# Reshaping a minibinder against a plant ubiquitin-like domain

The target, a ubiquitin-like domain-containing protein from campanulids: MDALKVIVEILTGKVFNIQVDKDATVAELKREIEAQEDLPNNRLILMFEGSLLNGNEAPLFEYGVGEGSHVYLFFHVIDNESTENFLLYSQECILYQPLQPRDS

The starting minibinder, 94 residues long: SRLLRRRLRRIIAEAFARRFGLKPKYRLPVPLYVVPKPGGPGRRAVVFNLTIPEAESPENREVIRLSSEEALAIARDDPERREEIERLRDLILQ

Folding the sequences together gives this model.
Amino acid sequence: MDALKVIVEILTGKVFNIQVDKDATVAELKREIEAQEDLPNNRLILMFEGSLLNGNEAPLFEYGVGEGSHVYLFFHVIDNESTENFLLYSQECILYQPLQPRDS
Amino acid sequence: SRLLRRRLRRIIAEAFARRFGLKPKYRLPVPLYVVPKPGGPGRRAVVFNLTIPEAESPENREVIRLSSEEALAIARDDPERREEIERLRDLILQ
Repeated sequence: MDALKVIVEILTGKVFNIQVDKDATVAELKREIEAQEDLPNNRLILMFEGSLLNGNEAPLFEYGVGEGSHVYLFFHVIDNESTENFLLYSQECILYQPLQPRDS
Repeated sequence: SRLLRRRLRRIIAEAFARRFGLKPKYRLPVPLYVVPKPGGPGRRAVVFNLTIPEAESPENREVIRLSSEEALAIARDDPERREEIERLRDLILQ
């Protein structure tokens, strides 16, 4: 029952909320983002208050992330992806899913 | 030209640092590239790479690649900065 609401913002300004257990790790937050927004887990980079959340096995609270925290989401380029593929990705959608959520 | 590229790189670095709360004494390296763009010959785009040092330790770094549109989104709350980014990009692409 002890869930946190984490506010996630991508570079284009889209904002969405993710709920995770209060003791969730960075990896668990990334998995929930993948499930809810249909984004590839292995491309997610998270930042909170100017610091990267690099410790996938670390609890979010060790970074100070808690209820209502505003976390920024960036994307790795896929390994060996050409610049042309990156431009297509950033213009239209993430290669596998759009950056924007479903309409309406 | 080198001057236009340097100014654009600096504007992007400053916009990123301001938006995401990075410490002012760190300078984000922002290499800039002019690359072919899909959709026909002669179409070109400006792309940026940012290396974000997490701390003073080099092994805790990430590289983020940005399109011009992503760079404009970083500055979306600052119309003067956004306009200057567009102007410098267009001059570089001439």

The site spans the target's strand residues Glu9, Ile45, Met47, Tyr72 and Phe74, loops bearing Leu11, Gly50, Leu52 and Val77, and a helix carrying Phe86 and Leu87. All structures and binding effects here are calculated, not observed. Each round makes substitutions in the current lead, initially the starting binder.

## The binder's strands and second helix

Round 1 combines Val35Leu, Val47Pro, Glu62Arg and Ile64Tyr. The two valines touch the target's Thr83 and Phe86 respectively, and Ile64 its Phe74. Glu62 lies against target Ile45 and Leu52 and hydrogen-bonds to His76. The predicted consequence is much weaker binding, with no reliable pose. Proline removes a backbone hydrogen-bond donor, so it may disrupt its strand.

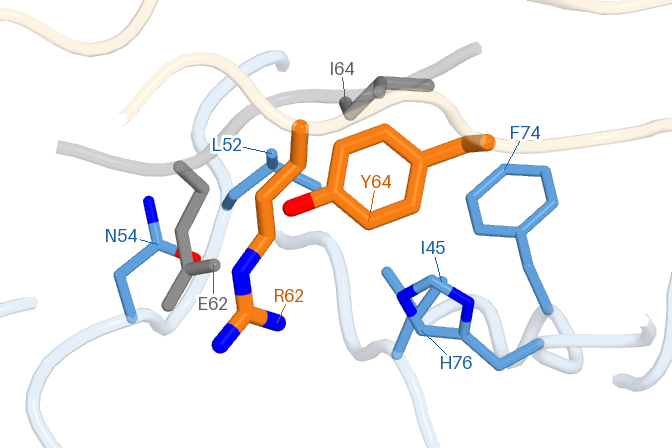
Ile64Tyr and Glu62Arg near target Ile45, Leu52 and Phe74, with old side chains gray, new ones orange and target residues blue. The close-ups each come from a single predicted structure, whose polar contacts are dashed; the text counts only contacts that most of the models share.

Round 2 tries Glu70Leu and Ile74Phe, two second-helix positions resting on target Leu11. Calculations indicate that the pair strongly disfavors complex formation. No convincing pose emerges, so added greasy bulk here is no automatic gain.

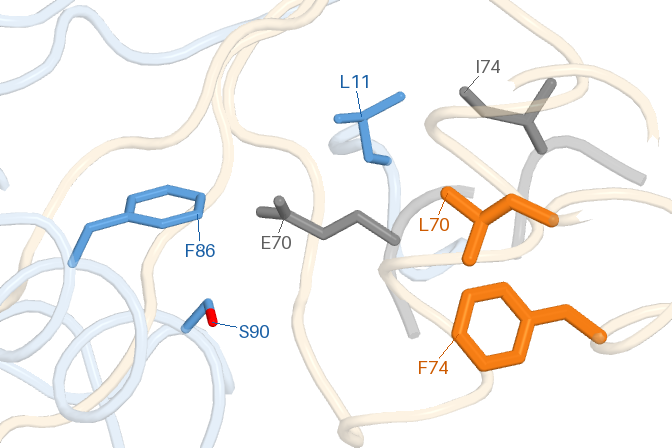
Glu70Leu and Ile74Phe laid onto the earlier pose, with target Leu11, Phe86 and Ser90.

Round 3 pairs Ile74Phe with Leu22Trp, in a loop where leucine touches target Met47 and Gly50. Modelled engagement falls below the current lead's. The new phenylalanine still reaches target Leu11, but tryptophan retains only Gly50. The pose shifts and binder Glu62 loses its hydrogen bond, perhaps to accommodate the larger rings.

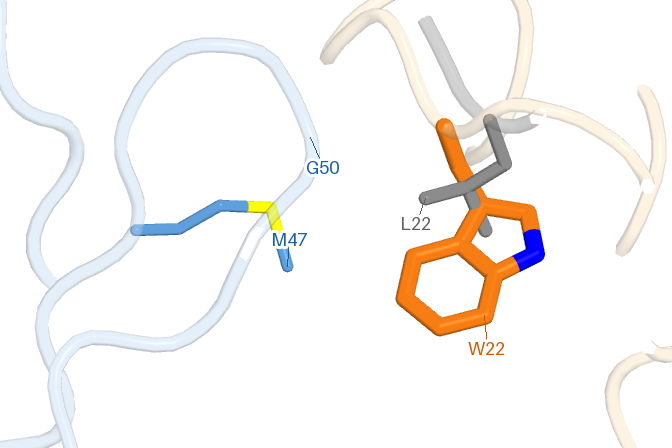
Leu22Trp beside target Met47 and Gly50.

## Around the target's strands and Leu52

Round 4 brings Ile12Val, Glu62Arg and Glu83Ala. Only Glu62 has steady target contacts, with Ile45, Leu52 and His76. The set is likely an improvement, and becomes the current lead. Arg62 keeps the packing and hydrogen-bonds to target Asn54 instead of His76, while binder Ile52 gains target Phe74 and binder Leu66 gains Leu11. Tighter packing may explain it, though no substitution is isolated.

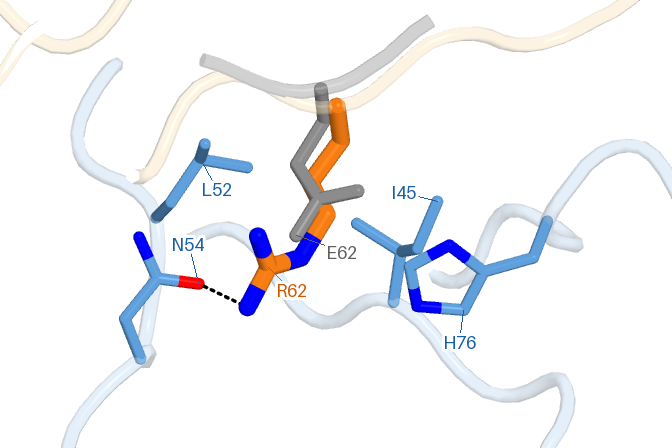
Glu62Arg among target Ile45, Leu52, Asn54 and His76.

Round 5 tests Phe20Met and Glu69Gln. First-helix Phe20 nestles against target Leu11, Tyr72 and Phe74, and Glu69 touches target Ile94. This is a large predicted loss for binding. Gln69 keeps its contact, but Met20 trades target Leu11 for Met47, and binder Leu66 also leaves Leu11. A flexible chain may fill this patch less well than a ring.

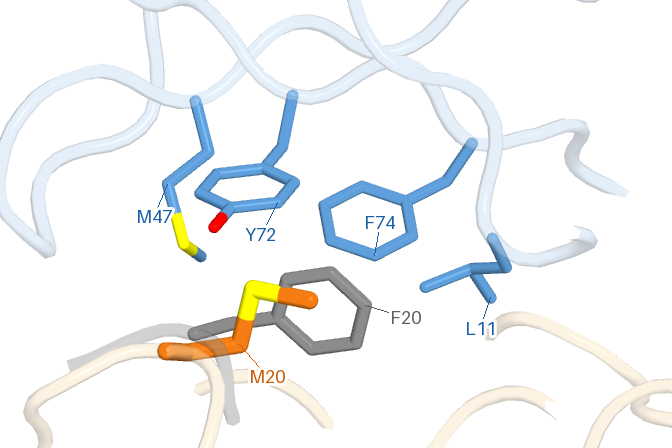
Phe20Met with target Leu11, Met47, Tyr72 and Phe74.

Round 6 makes the strand substitutions Glu54Leu, Ile64Tyr and Leu66Gln. The originals respectively graze target Leu52 and Asn54, rest on Phe74, and touch Leu11. Together the changes are expected to disfavor binding heavily, and the pose becomes uncertain. Tyrosine, shared with round 1, may crowd target Phe74, while glutamine is a polar partner for Leu11.

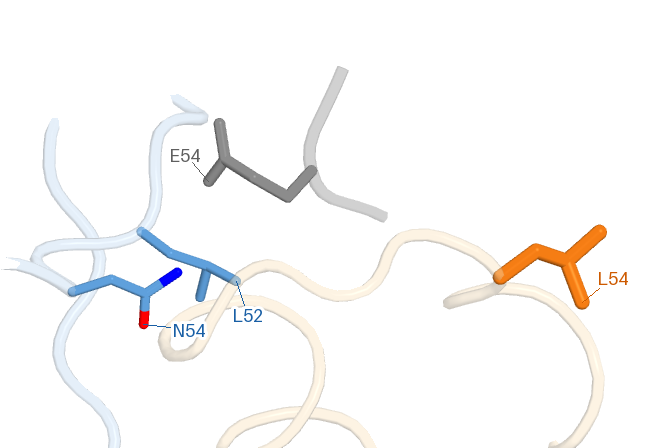
Glu54Leu laid onto the earlier pose, near target Leu52 and Asn54.

Round 7 introduces Pro29Asn, Tyr33Asn, Arg62Pro and Ser68Ala. Only Arg62 steadily meets the target, at Ile45, Leu52 and Asn54. The computed result is stronger binding, and all four carry forward. Pro62 keeps the packing without the hydrogen bond. Binder Lys23 now bonds to the backbone of target Glu49 and Gly50, and binder Phe16 reaches Met47, although binder Leu22 and Ile52 shed some contacts. Proline may stiffen its loop helpfully, but the credit belongs to the group.

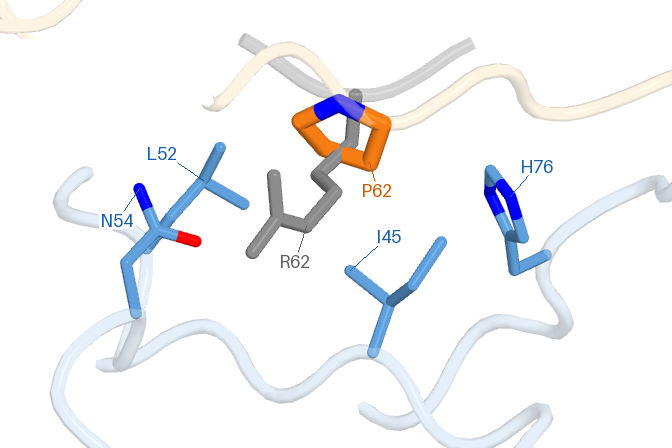
Arg62Pro with target Ile45, Leu52, Asn54 and His76.

Round 8 joins Phe20Met, at the patch of target Leu11, Tyr72 and Phe74, with Arg65Lys, where arginine lies along target Val77 and Phe86. Calculations put complex formation far behind the current lead's. Lys65 keeps both partners. Met20 again swaps target Leu11 for Met47, adding a backbone bond to Gly50, while binder Lys23 loses its bond to Glu49. The repeat suggests that the ring matters, though neither round tests it alone.

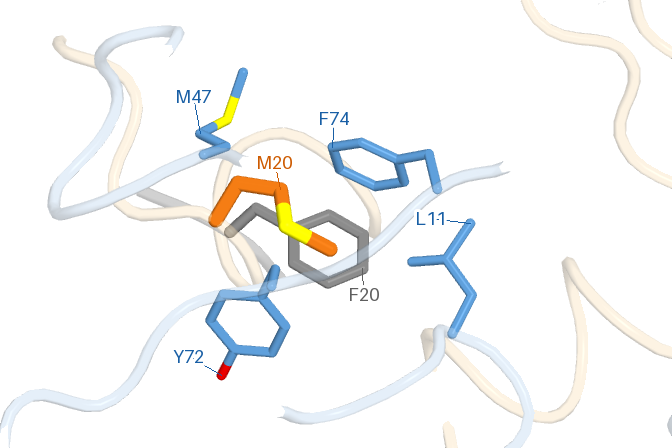
Phe20Met amid target Leu11, Met47, Tyr72 and Phe74.

## The target's Gly50 loop, Glu9 and Phe86

Round 9 applies Lys23Pro, Tyr26His, Leu66Phe and Arg76Tyr. Lys23 bonds to the backbone of target Glu49 and Gly50, while Tyr26 covers target Ser51 and Leu52, bonding to the latter's backbone. Leu66 brushes target Leu11 and Phe86, and Arg76 forms a salt bridge with target Glu9. Predicted engagement drops. Phe66 settles on target Leu11, but the other three lose steady contact, and their missing polar bonds probably outweigh that gain.

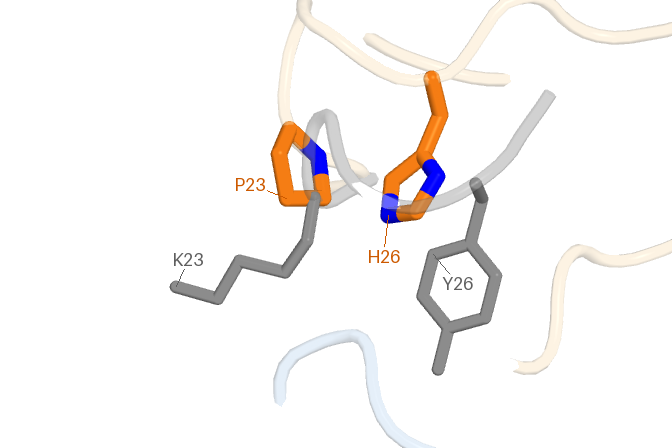
Lys23Pro and Tyr26His, with the old binder laid onto the new pose and no target residue close enough to draw.

Round 10 uses Lys23Leu, Ser67Phe and Arg76His. Lys23 holds the target's Gly50 loop, Ser67 touches its Phe86 and bonds to Ser90, and Arg76 pairs with Glu9. This is likely a major setback, with no dependable pose. Leucine and phenylalanine side chains cannot supply those hydrogen bonds, and mostly neutral histidine is a poor stand-in for arginine.

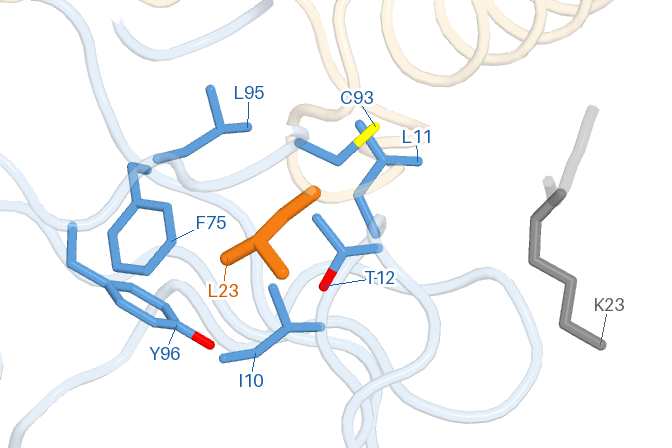
Lys23Leu laid onto the earlier pose, with target residues including Leu11, Phe75 and Leu95.

Round 11 tries Arg19Tyr, Leu22His and Arg65His. Arg19 makes a salt bridge with target Glu9 and a hydrogen bond to Tyr72. Leu22 touches target Met47, and Arg65 its Val77 and Phe86. The modelled loss for binding is steep, and placement is unreliable. Losing the arginines' reach and charge is a plausible cause.

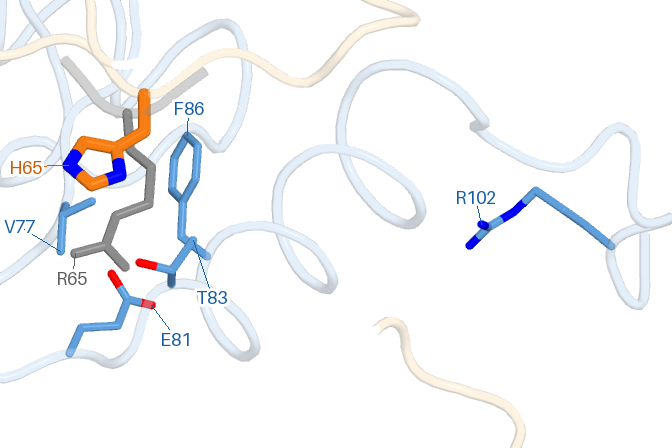
Arg65His near target Val77, Glu81 and Phe86.

## The hydrophobic center and its margins

Round 12 combines Phe20Leu, Leu22Ile, Ile52Val and Leu66His. Phe20 sits on target Leu11, Tyr72 and Phe74, Leu22 on Met47, and Ile52 on Leu52, while Leu66 skims Leu11 and Phe86. The changes are predicted to work strongly against binding, leaving no trustworthy pose. Smaller or reshaped side chains may leave gaps.

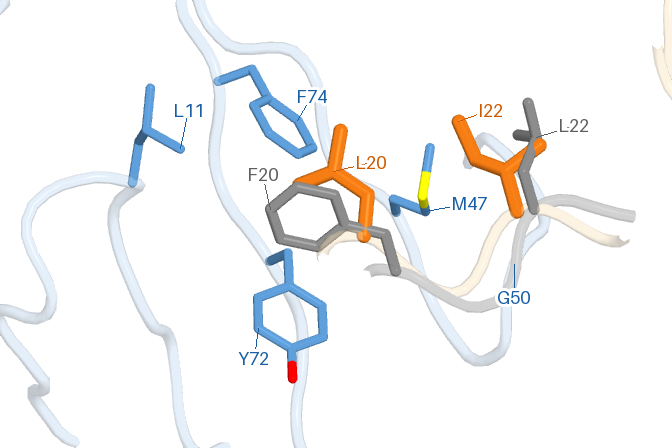
Phe20Leu and Leu22Ile laid onto the earlier pose, with target Leu11, Met47, Gly50, Tyr72 and Phe74.

Round 13 makes Pro53Glu in a strand and Arg61Pro in a loop, neither in steady contact with the target. Predicted binding strengthens, making this the current lead. The new residues have no steady partners either, so contacts do not explain it. Moving proline from strand to loop might favor the bound shape.

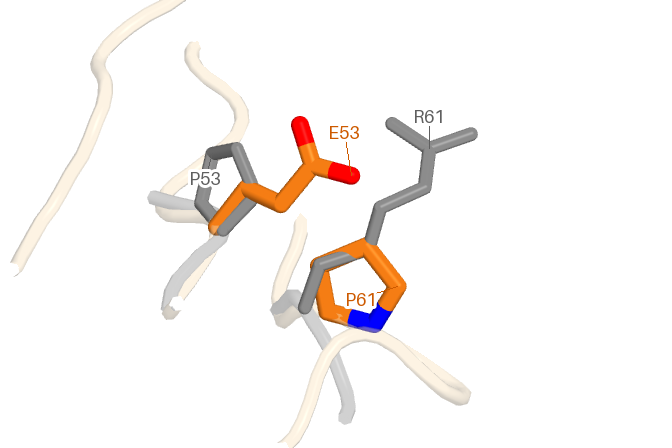
Arg61Pro and Pro53Glu, with no target residue close enough to draw.

Round 14 tests Phe16Leu, Tyr26Asn, Pro62Val and Ser67Ile. On the target, Phe16 touches Met47 and Phe74, Tyr26 holds Ser51 and Leu52, Pro62 meets Ile45 and Leu52, and Ser67 touches Phe86. Calculations indicate that the complex is sharply disfavored, with no clear pose. Removing both aromatic rings may cost too much packing.

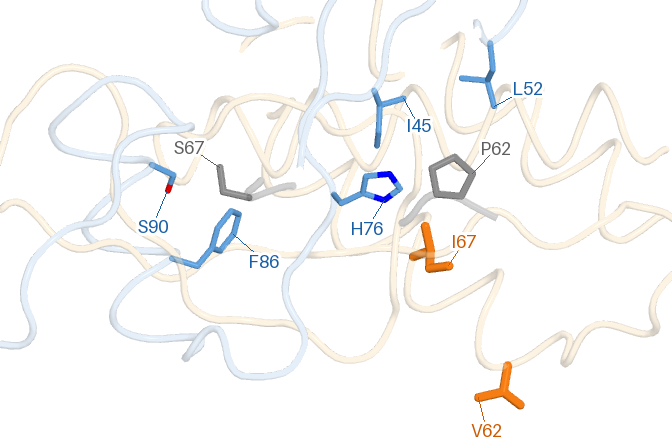
Pro62Val and Ser67Ile laid onto the earlier pose, with target Ile45, Leu52, Phe86 and Ser90.

Round 15 brings Tyr26Glu, Pro62Ala and Val63Thr. Tyr26 and Pro62 both contact target Leu52, and Val63 packs on target Val77 and bonds to it backbone to backbone. Modelled engagement is greatly reduced. Ala62 retains its contacts, but Glu26 only grazes target Gly50, Thr63 keeps just the backbone bond, and binder Lys23 lets go of Gly50. New backbone bonds nearby apparently cannot compensate.

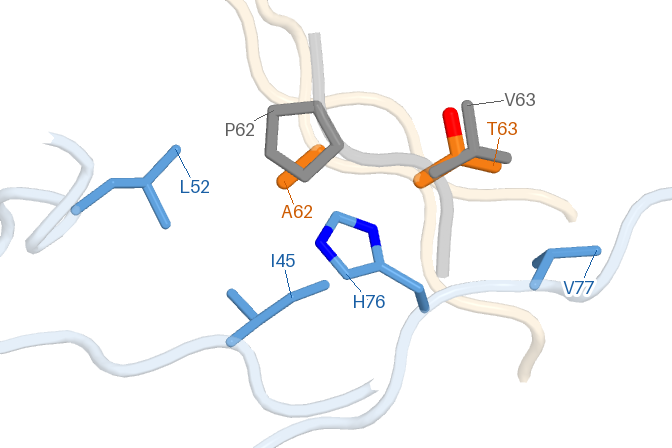
Val63Thr and Pro62Ala with target Ile45, Leu52, His76 and Val77.

Round 16 pairs Arg19Met with Ile52Gly. Arg19 engages target Glu9 and Tyr72, and binder Ile52 rests on target Leu52. This is likely a severe setback, and no firm pose is found. Methionine cannot form the salt bridge, and glycine removes packing and may loosen the strand.

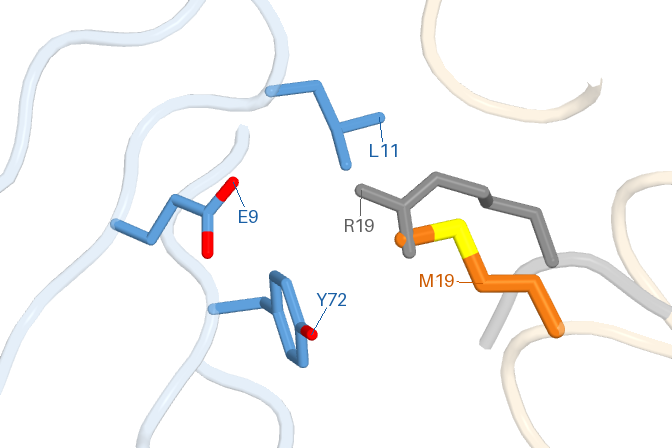
Arg19Met near target Glu9, Leu11 and Tyr72.

## What the target wants

The best design combines rounds 4, 7 and 13. It is predicted to bind far better than the start, with a confidently modelled interface.

Its sequence: SRLLRRRLRRIVAEAFARRFGLKPKYRLNVPLNVVPKPGGPGRRAVVFNLTIEEAESPENPPVIRLSAEEALAIARDDPERRAEIERLRDLILQ

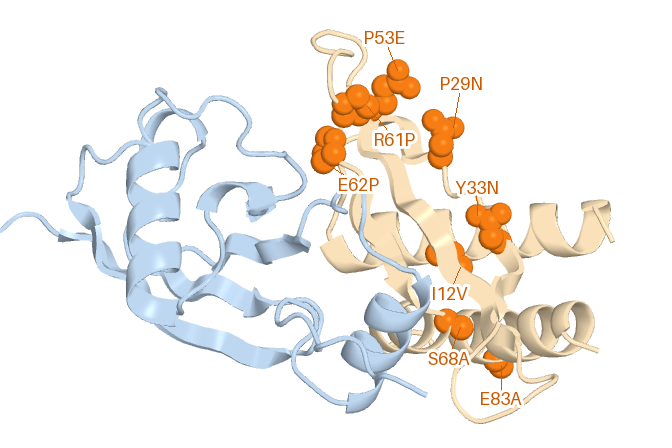
The final complex, with the target pale blue, the binder pale orange and side chains that differ from the start as orange spheres.

Since every round changes several residues, single-position preferences are inferences. The predictions favor aromatic binder residues Phe16 and Phe20 over target Phe74 and its neighbors, and Tyr26 against target Ser51 and Leu52. Around them, they favor the binder's aliphatic Leu22, Ile52, Val63, Ile64 and Ile74, with Val47, Arg65 and a small Ser67 against target Phe86.

For polar contacts, they favor binder Arg19 and Arg76 paired with target Glu9, and binder Lys23 on the Gly50 loop. Binder position 62 keeps its packing with several side chains, and the best design has prolines at both 61 and 62.

The predictions argue against removing those rings or charges, putting proline or glycine at contacting strand positions, or forcing larger aromatics into the aliphatic sites. The favored sets leave these anchors intact and mostly alter residues with no steady target contact.